The starting design is an antibody Fv, a heavy-chain and a light-chain variable domain, set against one helix of a tautomerase and the loop that follows it.

Target sequence: MPYVNIKITKEGATAEQKAELISGVTQLLRDVLNKNPATTVVVIDEVETDNWGIGGETVTVLRQQAALKQQDQ

Starting design: VH: EVQLQQSGAELVRPGASVKLSCKASGYTFKRNEMHWVKQTPVHGLEWIGAIYPLLSRTVYNQKFKGKATLTADISSTTAYMELRSLTSEDSAVYFCISELIGTGIDYWGQGTTLTVSS VL: DIVMTQSPSSLAVSAGEKVTLSCKSSQSLTDDDDELIPVAWYQQKPGLSPTLLIYWASTRHSGVPDRFTGSGSGTDFTLTITSVQAEDLAVYYCKQEKSKWTFGGGTKLEIK

Residues are numbered sequentially along each chain, not by an antibody convention. All structures and outcomes here are computed predictions, untested by experiment.

The heavy chain covers the helix. Its Lys30 and Arg31 form salt bridges in the target's acidic Glu16–Glu20 patch, its Tyr52 lies over the middle turns, its Glu33 and Glu99 pair with target Arg30, and its Arg57 pairs with target Asp31. The light chain meets the loop around target Asn36, Ala38 and Thr39. Each mutant is built on the running best and compared with it.

The first mutant changes heavy-chain isoleucine 101 to leucine, in CDR-H3, where the isoleucine packs against target Pro37. It outperforms the start in silico by a wide margin and becomes the running best. Leu101 keeps Pro37 and also reaches target Thr26 and Gln27. Leucine branches farther from the backbone than isoleucine, which probably lets it span helix and loop.

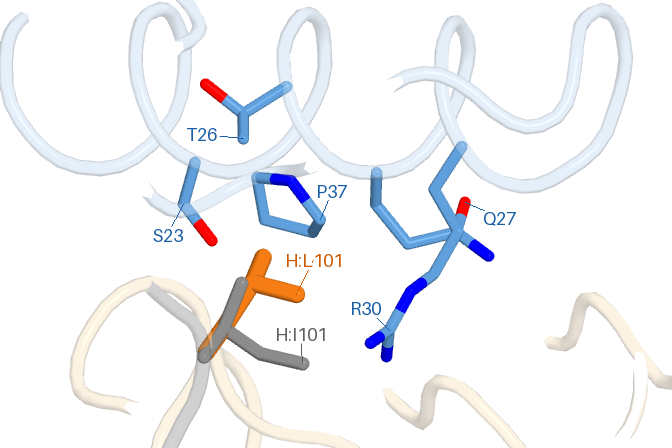
Heavy-chain isoleucine 101 to leucine near target Thr26, Gln27 and Pro37, with the old side chain in gray, the new in orange and target residues in blue. These views use one predicted model apiece and draw its polar contacts as dashes; the discussion ignores those that don't recur across predictions.

Next come heavy-chain arginine 31 to tyrosine, tyrosine 52 to leucine and valine 59 to leucine. Arg31 pairs with target Glu16, Tyr52 hydrogen-bonds to target Ser23 and the Gly24 backbone, and Val59 grazes target Asp31. This mutant badly underperforms in silico. The complex cannot be placed reliably, so no new contacts can be read. Losing a charge pair and a ring together is a plausible cause.

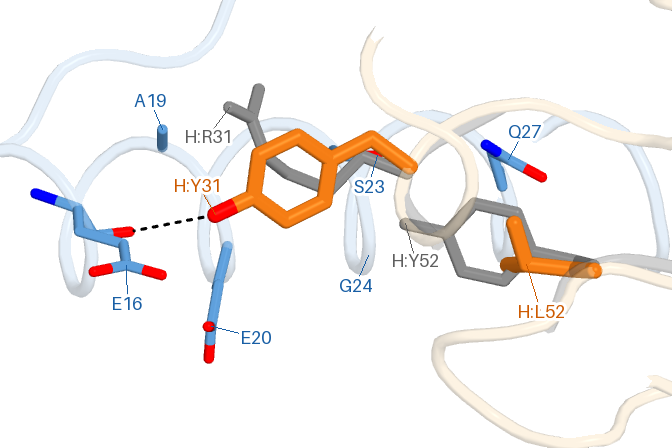
Heavy-chain arginine 31 to tyrosine and tyrosine 52 to leucine, with the target helix from Glu16 to Gln27.

Another mutant combines heavy-chain tyrosine 52 to phenylalanine, removing the hydrogen-bonding hydroxyl, with light-chain lysine 98 to glycine. Lys98, in CDR-L3, only brushes target Asn34. The pair outperforms the running best in silico, and both changes are kept. Phe52 packs on target Ser23, Gly24 and Gln27, while the Gly98 backbone hydrogen-bonds to target Arg30. The hydroxyl appears dispensable, and removing a positive charge near Arg30 may help, but the credit cannot be divided.

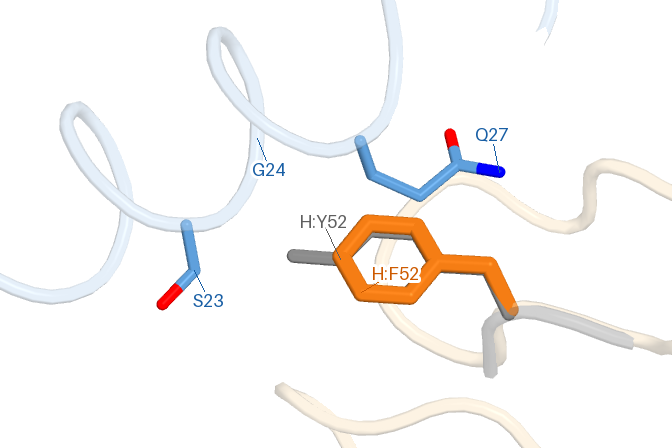
Heavy-chain tyrosine 52 to phenylalanine beside target Ser23, Gly24 and Gln27.

Light-chain serine 99 to asparagine alters a residue that rests on target Arg30 and hydrogen-bonds to target Asn34. The result is essentially a tie in silico, and the serine stays. Asn99 reaches the backbone of target Arg30 and Asp31 but gives up the side-chain bond to Asn34, apparently an even trade.

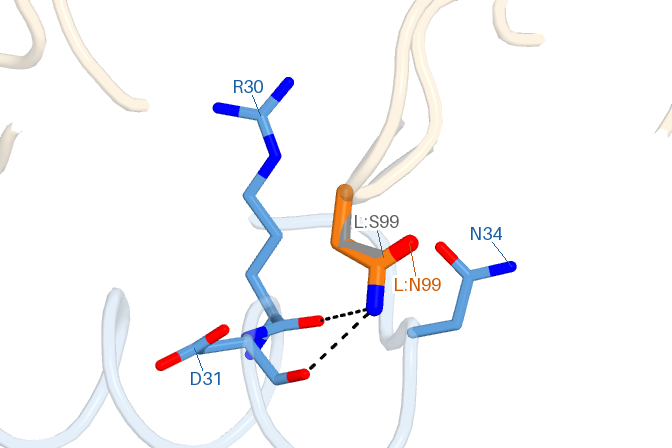
Light-chain serine 99 to asparagine beside target Arg30, Asp31 and Asn34.

Heavy-chain glycine 102 to proline modifies CDR-H3 where it skims target Pro37 and Ala38. In silico, the mutant underperforms. Pro102 packs on Ala38, but heavy-chain Leu101 loses target Ser23 and heavy-chain Phe52 loses target Gly24. A stiffer loop may pull these residues out of position.

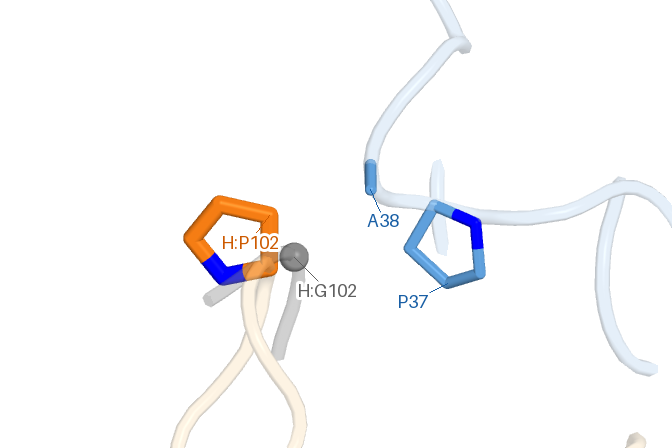
Heavy-chain glycine 102 to proline beside target Pro37 and Ala38.

Now the light chain receives leucine 36 to phenylalanine, proline 38 to glutamate and, again, serine 99 to asparagine. Leu36 packs on target Thr39 and bonds through its backbone to target Asn36, which Pro38 just grazes; Ser99 meets target Arg30 and Asn34. Together they outperform the running best in silico, and all are carried forward. Phe36 covers target Ala38 as well as Thr39, Glu38 takes over the Arg30 salt bridge from heavy-chain Glu33 and Glu99, and Asn99 bonds as before. Since Asn99 was neutral alone, the gain probably involves the two CDR-L1 changes.

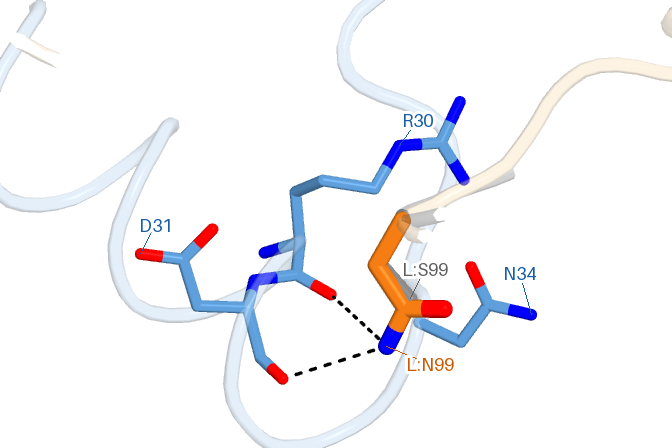
Light-chain serine 99 to asparagine, one of this mutant's changes, with target Arg30, Asp31 and Asn34.

Heavy-chain leucine 54 to isoleucine reshapes a CDR-H2 side chain lying against target Glu20. It underperforms in silico. Ile54 touches the same residue, so the contacts do not explain the loss.

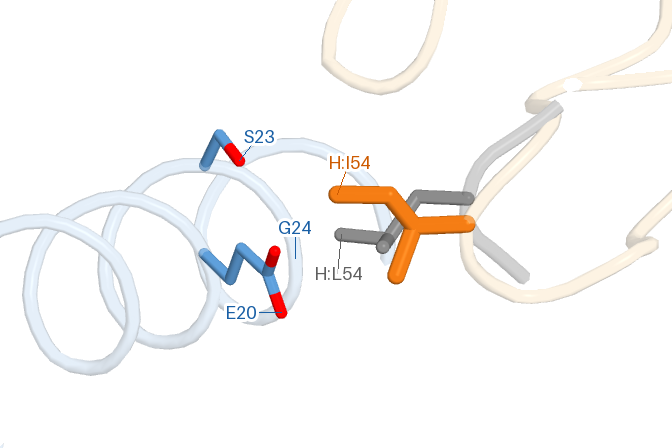
Heavy-chain leucine 54 to isoleucine near target Glu20, Ser23 and Gly24.

The next mutant pairs heavy-chain phenylalanine 52 to isoleucine with light-chain phenylalanine 36 to histidine. The former ring covers target Ser23, Gly24 and Gln27, the latter target Ala38 and Thr39. The design underperforms sharply in silico. His36 preserves the contacts, whereas Ile52 leaves Ser23 and Gly24 for Gln27 and Asp31, and heavy-chain Lys30 loses target Glu16. Suspicion falls on position 52: glycine leaves a flat spot on a helix, which a ring is well shaped to cover.

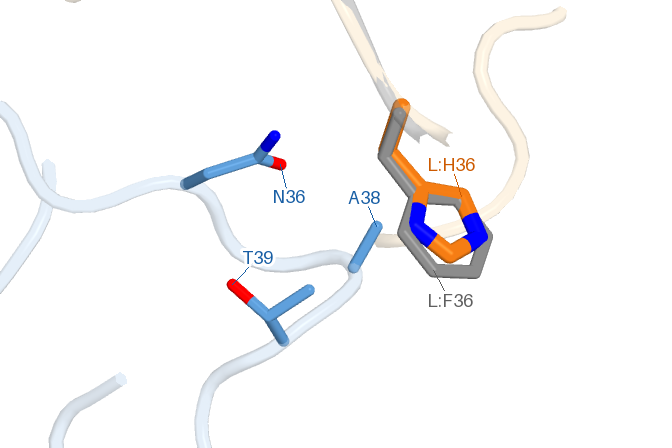
Light-chain phenylalanine 36 to histidine beside target Asn36, Ala38 and Thr39.

Light-chain glutamate 38 to glutamine neutralizes a residue that pairs with target Arg30 and packs on target Asn36. Performance in silico is about level, and Glu38 is retained. Gln38 keeps the packing while heavy-chain Glu33 and Glu99 resume their salt bridges to Arg30. That arginine seems content with either set of partners.

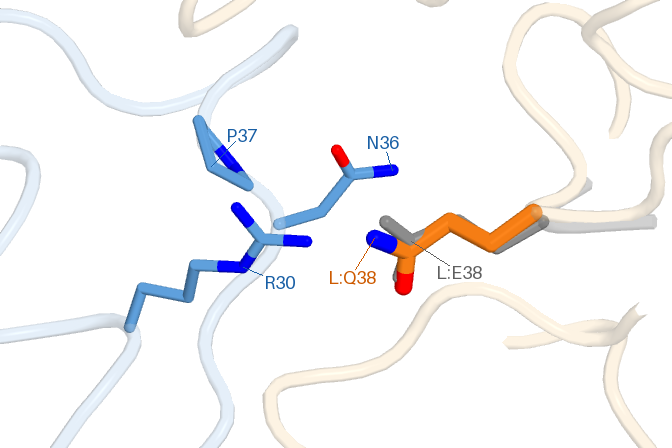
Light-chain glutamate 38 to glutamine near target Arg30, Asn36 and Pro37.

Heavy-chain leucine 54 to phenylalanine, over target Glu20, is then combined with heavy-chain valine 59 to threonine, at the fringe of target Asp31. The combination underperforms in silico. Phe54 adds contact with target Gly24 and Thr59 stays marginal, but heavy-chain Arg57 comes off target Leu28, and Arg30 switches back to its heavy-chain partners. The larger ring may displace CDR-H2.

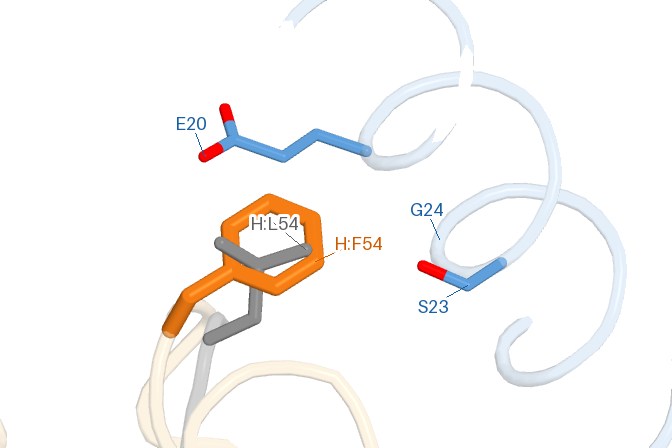
Heavy-chain leucine 54 to phenylalanine near target Glu20, Ser23 and Gly24.

Consider next heavy-chain arginine 31 to glutamate, with light-chain phenylalanine 36 to methionine and glutamate 38 to leucine. The old residues respectively pair with target Glu16, cover target Ala38 and Thr39, and pair with target Arg30. This mutant underperforms the running best in silico. Glu31 loses the salt bridge and sits near the like charge of target Glu20. Met36 retains only Ala38, and Leu38 only target Asn36. Repulsion and poorer coverage of the loop could both contribute.

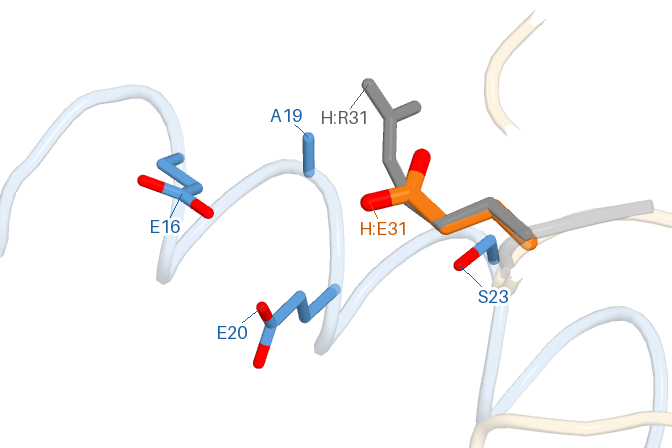
Heavy-chain arginine 31 to glutamate beside target Glu16, Ala19, Glu20 and Ser23.

Heavy-chain glutamate 33 to arginine accompanies light-chain glutamate 38 to glutamine. Glu33 hydrogen-bonds to target Gln27 and lies near target Asp31, while Glu38 pairs with target Arg30. The mutant roughly matches the running best in silico and is not adopted. Arg33 gains a salt bridge to Asp31 but approaches Arg30, and Gln38 again just packs on target Asn36. Between opposite target charges, either sign at position 33 probably brings both attraction and repulsion.

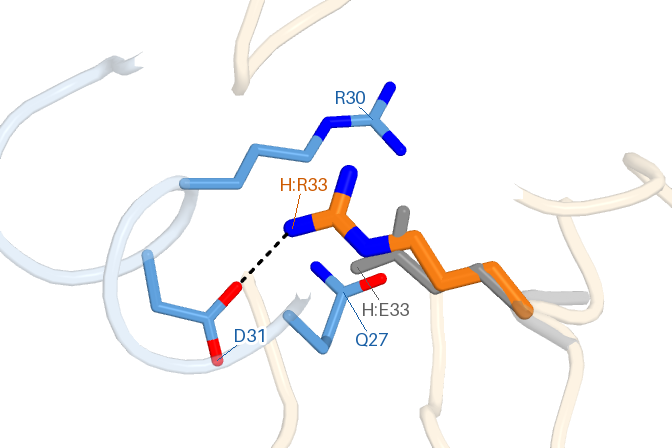
Heavy-chain glutamate 33 to arginine beside target Gln27, Arg30 and Asp31.

Heavy-chain leucine 54 to phenylalanine is also tried alone, at the contact with target Glu20. It underperforms in silico. Phe54 still touches Glu20, and heavy-chain Arg57 again loses target Leu28, so the ring carries a cost without Thr59. Because isoleucine also did poorly, leucine's particular shape seems to matter more than size alone.

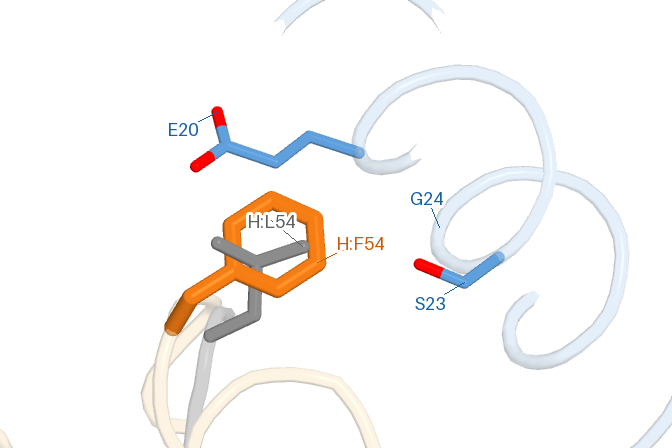
Heavy-chain leucine 54 to phenylalanine as a single change, with target Glu20, Ser23 and Gly24.

At the rim, heavy-chain valine 59 to aspartate and glycine 102 to arginine join light-chain aspartate 33 to serine. The old residues lightly touch target Asp31, Pro37 with Ala38, and Thr39, respectively. In silico the trio underperforms. Asp59 and Ser33 make no stable contact, Arg102 merely grazes Ala38, and heavy-chain Arg57 loses target Leu28. The new charges find no partners, and losing glycine's flexibility may again hurt.

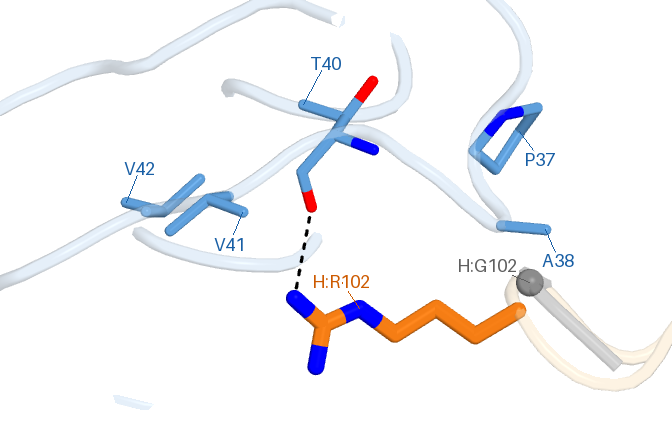
Heavy-chain glycine 102 to arginine near target Pro37, Ala38 and Thr40 through Val42.

Heavy-chain phenylalanine 52 to leucine is paired with light-chain aspartate 33 to threonine. Phe52 spans target Ser23, Gly24 and Gln27, while Asp33 skims target Thr39. The mutant underperforms heavily in silico. Leu52 holds only Gln27 and Thr33 has no lasting contact. On the heavy chain, Lys30, Leu55 and Arg57 also lose target Glu16, Gly24 and Leu28. Every mutant lacking the ring at 52 falls far behind, suggesting that it seats the heavy chain, although each carries other changes.

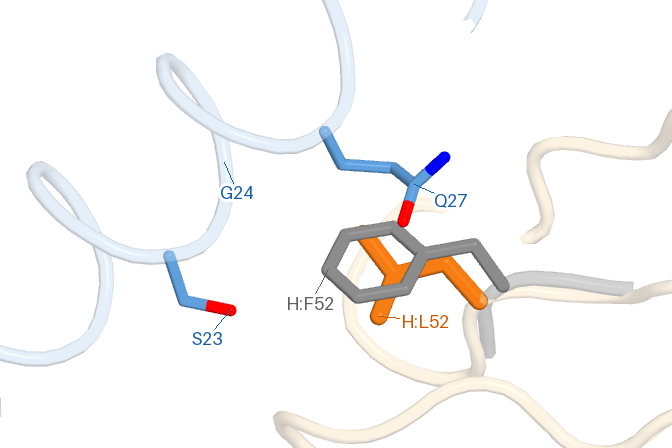
Heavy-chain phenylalanine 52 to leucine beside target Ser23, Gly24 and Gln27.

The best design overall carries heavy-chain Phe52 and Leu101 with light-chain Phe36, Glu38, Gly98 and Asn99. It far outperforms the start in silico, with a moderately confident predicted interface.

Final design: VH: EVQLQQSGAELVRPGASVKLSCKASGYTFKRNEMHWVKQTPVHGLEWIGAIFPLLSRTVYNQKFKGKATLTADISSTTAYMELRSLTSEDSAVYFCISELLGTGIDYWGQGTTLTVSS VL: DIVMTQSPSSLAVSAGEKVTLSCKSSQSLTDDDDEFIEVAWYQQKPGLSPTLLIYWASTRHSGVPDRFTGSGSGTDFTLTITSVQAEDLAVYYCKQEGNKWTFGGGTKLEIK

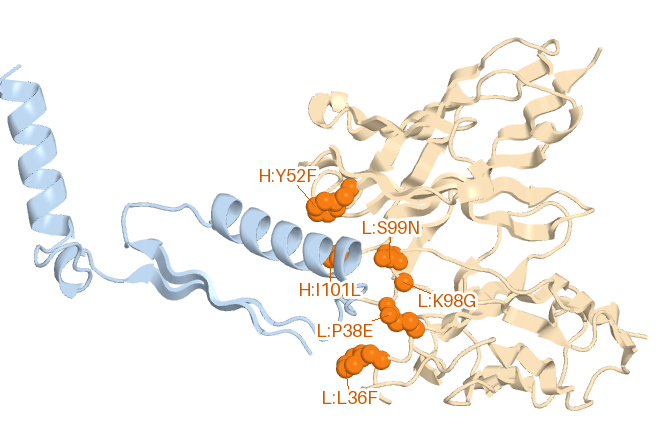
The final complex, with the target in pale blue, the binder in pale orange and side chains that differ from the start as orange spheres.

For this target, the predictions favor close packing along the helix: an aromatic ring at heavy-chain 52 over target Ser23 and Gly24, leucine at heavy-chain 101 bridging helix and Pro37, and leucine at heavy-chain 54 against Glu20. Phenylalanine at light-chain 36 appears to suit the target's Ala38 and Thr39, though it was never tested alone. The favored designs keep heavy-chain Lys30 and Arg31 opposite the target's acidic patch, heavy-chain Arg57 opposite Asp31, and an acidic partner for target Arg30, which either chain can supply. The predictions disfavor aliphatic residues at heavy-chain 52, isoleucine or phenylalanine at heavy-chain 54, proline in place of heavy-chain Gly102 and, less certainly, negative charge facing target Glu16 and Glu20.